The target was ribosome-binding factor A from Candidatus Coatesbacteria: MTEEDALRIRKIESLIQDEVSMILETKISDEKIGMVTITRVKMTKDLKFANVYFTALGSEEERESSLKALTRASSRIQRFLGDNIRLKYTPVLRFFRDKGAESGFRVINILNDLRRKGRL

The starting binder was this nanobody: QVQLVESGGGLVQAGGSLRLSCTASGRISVIQFVAWFRQAPGKERDRVSAIYWRSPKSWYHDSVKGRFTISRDNAKNTVYLQMNSLKPEDTAVYYCAAIVLYPGEPPEVTAYWGQGTQVTVSS

The two are predicted to dock like this:
């Protein structure tokens, strides 16, 4: 993979991240998805799939519920994506929980609690 | 970098109403959405409702749907939670949180929390 190909793919990944976020905010009414944050997108090398990583507010069970709902809605989200983005073809979307972002979220909360209580 | 101040809690009889406010200050342009959580004694924080910072889309936990309404006044950087038909099981400390995504590798999702406001619903 050339440096130019890698740069183009990263630009597509950023575009998809922004557009999927907008679609979820404005076009999708499925309440079982909840409130999610799209954290990153990773295209497969063949550009046929976009792996979309997210985190959701709530418990472990609620995050899994969001994953199931996003997966159920993936074809509909893909159709909106195709309408908004003028790519030659629209990749199939696959959703994953972003375990790294979940860990960072927990650490930040602990530090804010300690500072609020005067322990730092 | 975001500060939140909650207000509007108190003691109310079952069936009554309260309106909570959450006013954001600081670097508010980075906020993705604001959420209300609640924590009853001996329990973990549970999510209650959320609203996107830049769109009207909102979300409600099933236990409060139809009774609670979340709304936003952008001019005042304030999110409201209107709580109607309150029940004793709604008794909790209510917290607002601003959810922020910082881009990067790796990306970082951060929650900034308010200090909390007590809601007590007597039977």

Every structure and binding outcome here was predicted from models of the complex, not measured.

## Position 33

The first variant changed F to Y at binder position 33 (numbered sequentially), in CDR1, where phenylalanine rested against target M35. Predicted affinity rose, and this became the baseline. Tyrosine kept the packing and added a hydrogen bond to the M35 backbone, the likely benefit of its hydroxyl.

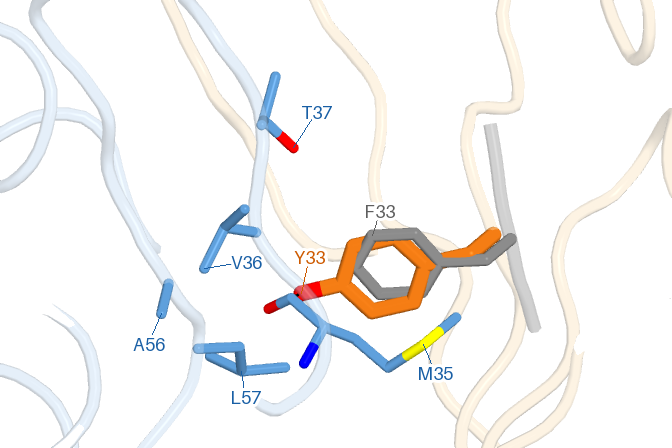
F to Y at position 33, with the old side chain gray, the new one orange and target residues, including M35, blue. Throughout, dashed lines are the polar contacts of just the one model drawn; some don't hold up in repeat predictions, and the text doesn't count them.

## Positions 33, 55 and 99

Next came Y to K at 33, S to P at 55 and I to K at 99. The old residues touched target M35, E25 and L57, respectively. The set was predicted to impair binding. The binder shifted pose, and both lysines formed salt bridges with target E25. Charges probably suited the original hydrophobic contacts poorly.

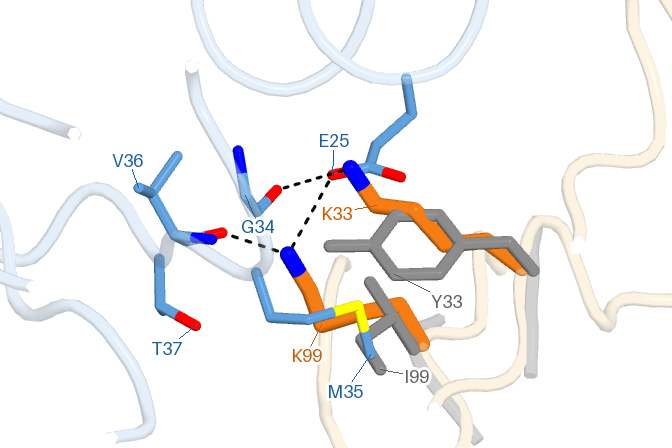
Y to K at 33 and I to K at 99 near target E25 and M35, with the old binder overlaid on the new pose.

## Position 105

E to R at 105, in CDR3, replaced a glutamate that grazed target R10. The substitution was predicted to be harmless but was not kept. It brought two positive charges together, perhaps too peripherally to matter.

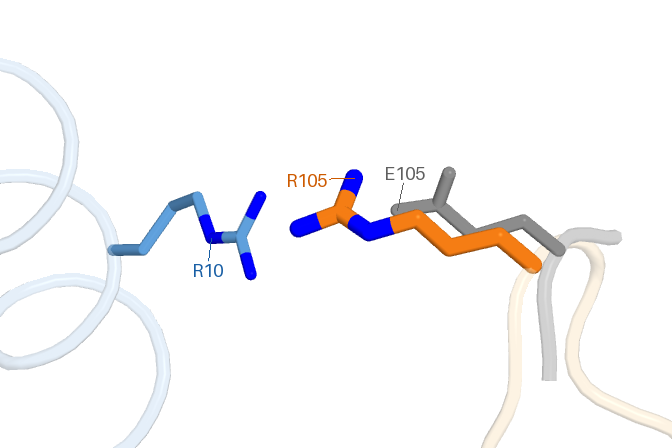
E to R at 105 beside target R10.

## Positions 51, 107 and 109

This variant combined I to V at 51, P to F at 107 and V to I at 109. The isoleucine brushed target M35, the proline met T39, and the valine nestled among T39, T55, A101 and F105. The modelled interface deteriorated. Phenylalanine added target Q17 and R40, while the new isoleucine traded T39 for T37; these contacts did not explain the decline.

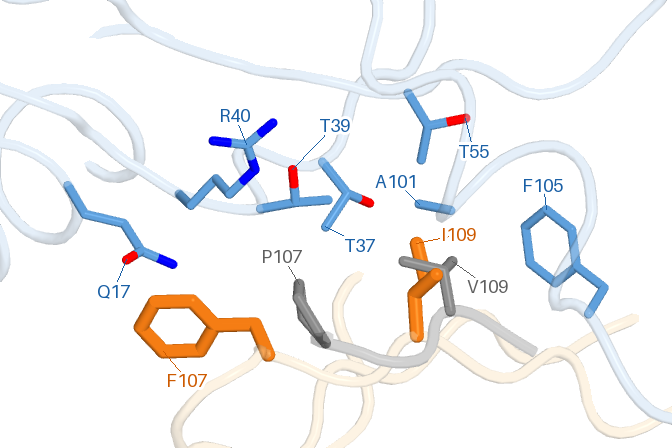
V to I at 109 and P to F at 107 near target Q17, T39 and F105.

## Positions 50, 51 and 57

In CDR2, A to G at 50 and I to N at 51 altered neighbours of target M35, while K to R at 57 replaced a lysine hydrogen-bonded to the target backbone at L24 and I28. Predicted affinity held steady, and the baseline stayed. Arginine kept the I28 bond but not the other, and glycine scarcely reached M35. A new bond from binder Y52 to the target V36 backbone may have compensated.

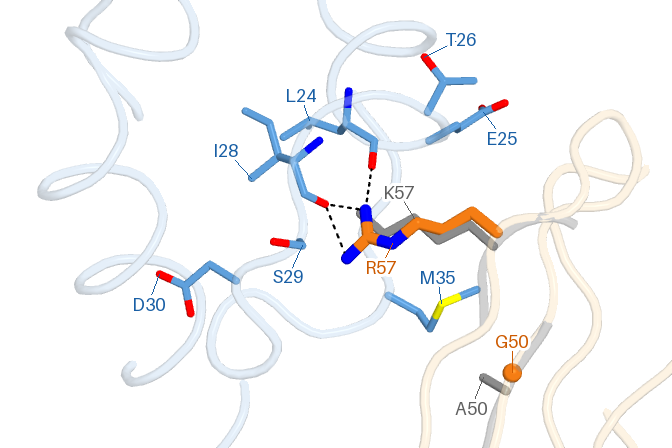
K to R at 57 and A to G at 50 near target L24, I28 and M35.

## Positions 51, 55 and 101

The substitutions were I to S at 51, S to K at 55 and L to F at 101. The originals grazed target M35, bonded to the E25 backbone and leaned on T37, respectively. The set was expected to neither help nor hurt, and was dropped. Phenylalanine spanned target T37 and T39, while lysine lay against E25 and T26 without the backbone bond, possibly an even trade.

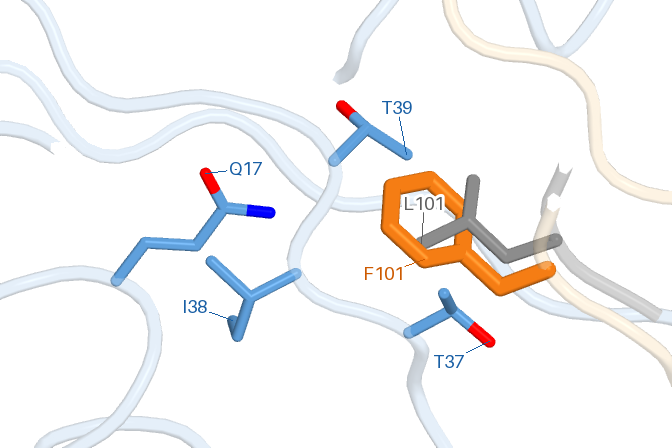
L to F at 101 beside target T37 and T39.

## Positions 55, 97 and 110

S to I at 55 replaced the same serine, while A to L at 97 and T to I at 110 changed residues skimming target L57 and F105. Predicted affinity fell. The newcomers packed against target E25, L57 and I108, but the serine's hydrogen bond disappeared and binder W113 lost target L57. Those losses may have outweighed the added packing.

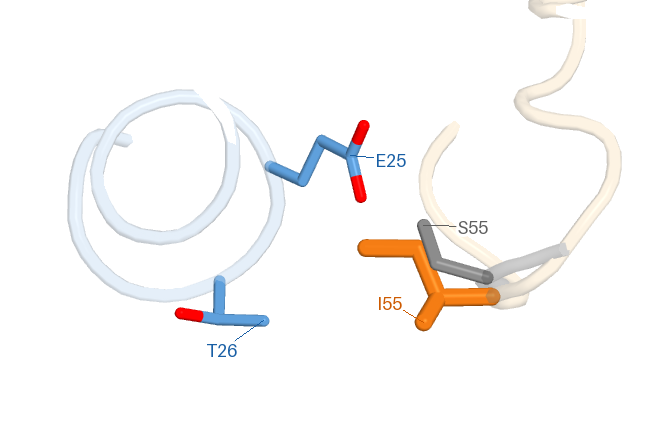
S to I at 55 beside target E25 and T26.

## Positions 107, 108 and 109

CDR3 received P to Q at 107, E to H at 108 and V to M at 109. Proline had touched target T39, glutamate nothing consistently, and valine the patch around T55 and F105. The combination was predicted to be harmful. Glutamine bonded to target Q17, but methionine retained only T55, and binder Y33 and W59 lost their bonds to the target backbone. Methionine may have fitted less snugly than a branched residue.

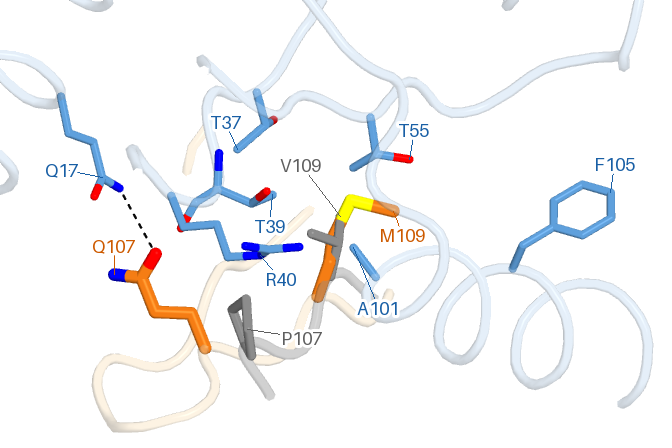
V to M at 109 and P to Q at 107 near target Q17, T55 and F105.

## Positions 32, 55 and 103

This variant made Q to N at 32, S to T at 55 and P to R at 103. Glutamine had brushed target T37, serine had bonded to the E25 backbone, and proline had no lasting partner. Predicted affinity rose sharply, and all three entered the baseline.

Asparagine hydrogen-bonded to target T37, and threonine both bonded to and packed against E25. Arginine reached a target helix, bonding to S14, lying along Q17 and forming a salt bridge with D18. That new anchor plausibly contributed, though no substitution was tested alone. Binder Y33 lost its backbone bond, while Y52 gained one to target V36.

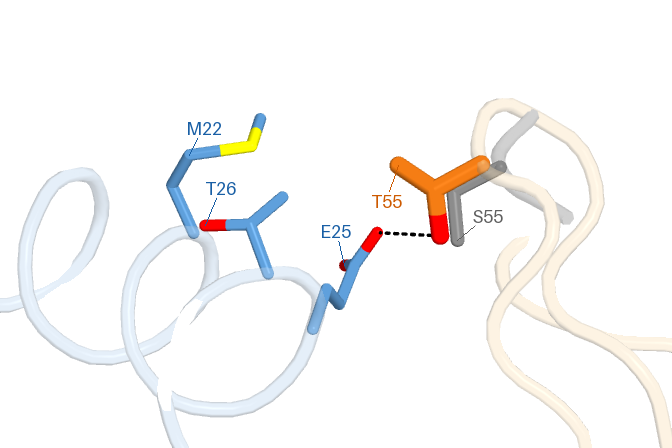
S to T at 55 near target M22, E25 and T26.

## Positions 30, 55 and 109

V to A at 30 changed a residue without stable contacts, T to S at 55 a partner of target E25, and V to I at 109 a partner of target T55, A101 and F105. Predicted affinity hardly moved, so the baseline stood. Serine bonded to the E25 backbone, and isoleucine added target T37 and T39. Both positions seemed to tolerate close relatives.

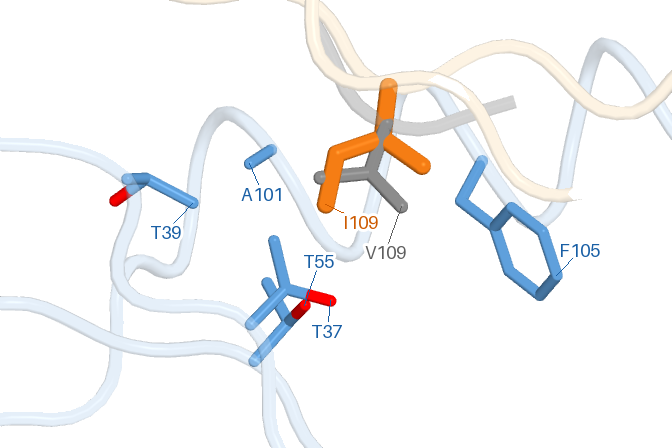
V to I at 109 among target T37, T39, T55 and F105.

## Positions 33, 52 and 55

Next were Y to L at 33, Y to E at 52 and T to G at 55. Both tyrosines pressed on target M35, and binder Y52 and T55 touched target E25. The set was expected to hurt binding badly. No reliable pose emerged, so new contacts could not be read. Lost aromatic packing and an acid near E25 were plausible causes.

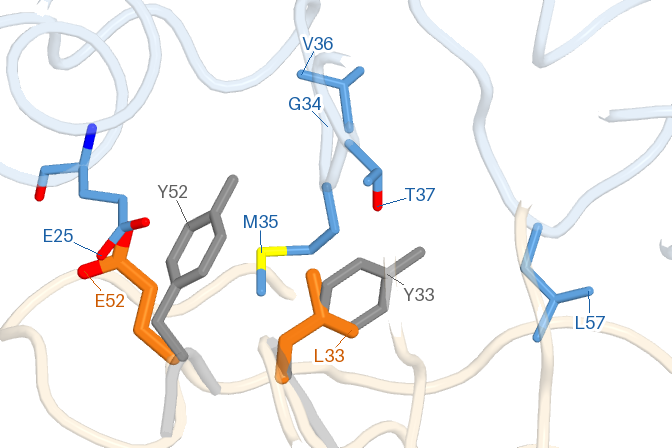
Y to E at 52 and Y to L at 33 near target E25 and M35, with the variant overlaid on the earlier pose.

## Positions 56, 101 and 110

P to S at 56 came with L to F at 101 and T to N at 110. Proline had no steady partner, leucine covered target T37 and T39, and threonine met I108. The modelled interface improved, making this the baseline. Those partners were unchanged, but binder R54 now packed against target M22 and E25 and formed a salt bridge with the latter. Removing proline may have let CDR2 adjust.

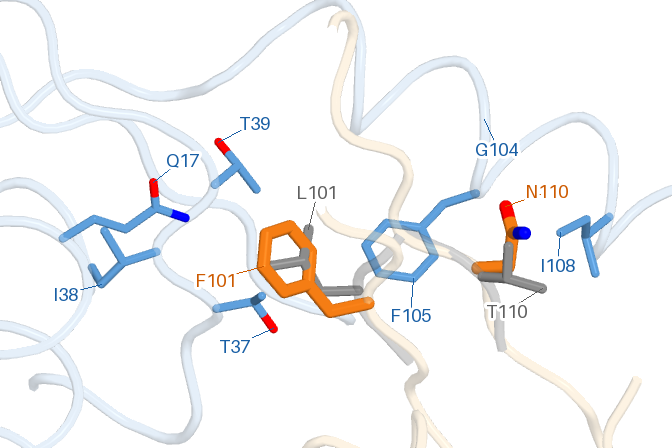
L to F at 101 and T to N at 110 near target T37, T39 and I108.

## Positions 57, 103 and 112

This variant carried K to F at 57, R to L at 103 and Y to S at 112. Lysine had bonded to the target backbone at L24 and I28, arginine held S14 and D18, and tyrosine skimmed N112. Predicted affinity fell steeply. Phenylalanine lay against target E25, I28 and S29, leucine only grazed Q17, and serine found no partner. Packing apparently could not replace the polar anchors.

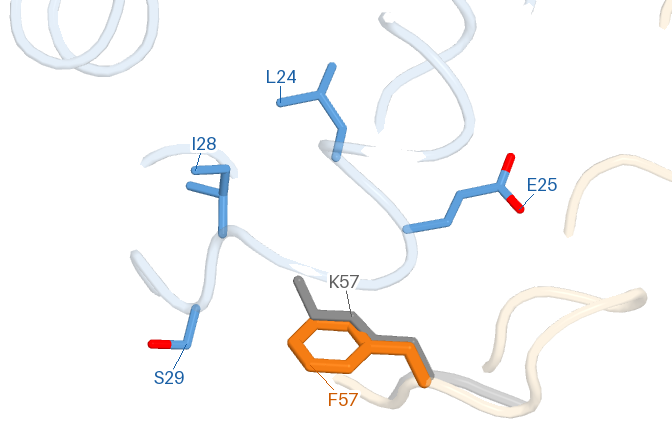
K to F at 57 beside target L24, E25, I28 and S29.

## Position 33 again

Y to L at 33 was tried alone, replacing a tyrosine that packed against target M35 and once more bonded to its backbone. It was predicted to impair binding. Leucine still touched M35 but could not make that bond, and binder V109 and W113 lost some packing. The ring and hydroxyl probably helped seat the binder.

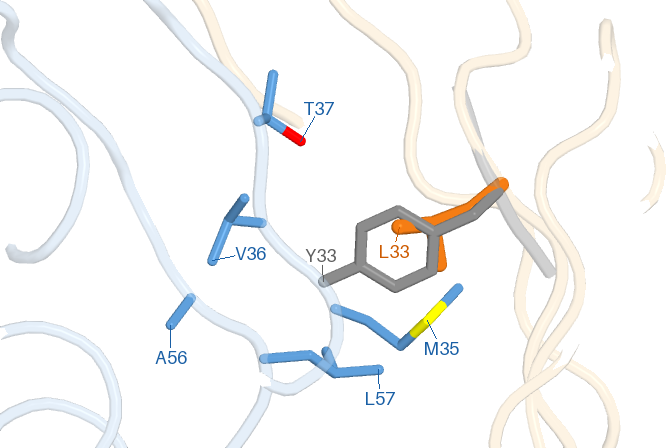
Y to L at 33 near target M35 and L57.

## Positions 50, 103 and 105

A to F at 50, R to Q at 103 and E to D at 105 replaced an alanine on target M35, the arginine on S14 and D18, and an unpartnered glutamate. The modelled interface deteriorated. Phenylalanine kept M35 and aspartate stayed free, while glutamine bonded to target Q17 instead. Losing the salt bridge was a likely cost, though bulk at 50 could also have mattered.

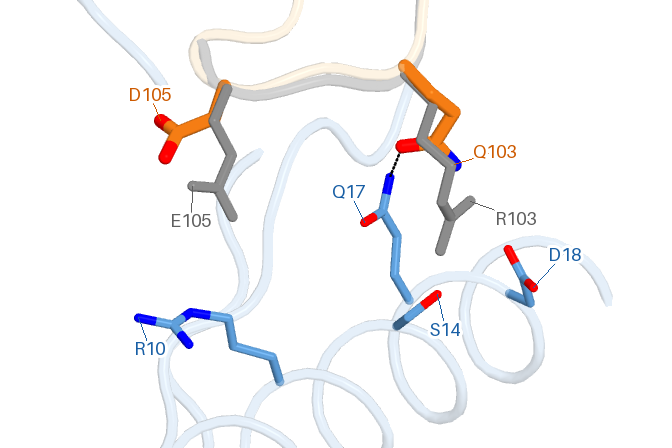
R to Q at 103 and E to D at 105 near target S14, Q17 and D18.

## What the predictions favored

The best design carried N32, Y33, T55, S56, F101, R103 and N110, and was predicted to bind far better than the start: QVQLVESGGGLVQAGGSLRLSCTASGRISVINYVAWFRQAPGKERDRVSAIYWRTSKSWYHDSVKGRFTISRDNAKNTVYLQMNSLKPEDTAVYYCAAIVFYRGEPPEVNAYWGQGTQVTVSS

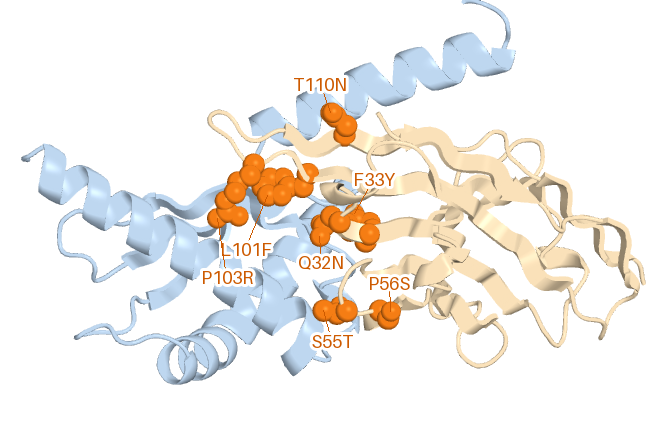
The final complex, with the target pale blue, the binder pale orange and substituted side chains as orange spheres.

The predictions favored aromatic binder residues Y33, Y52 and W59 around target M35, each able to hydrogen-bond to nearby backbone. Hydrophobic binder residues F37, I99 and W113 covered target L57, while valine or isoleucine at 109 suited the patch around target T55 and F105.

Around that core, the models preferred polar anchors: binder R103 at target S14 and D18, binder N32 at target T37, lysine or arginine at 57 against the target backbone, and binder R54 with a small hydroxyl residue at 55 beside target E25. Judging mostly from combined substitutions, they disfavored charges at 33, 52 or 99, replacing binder P107, and trading polar anchors for hydrophobic bulk.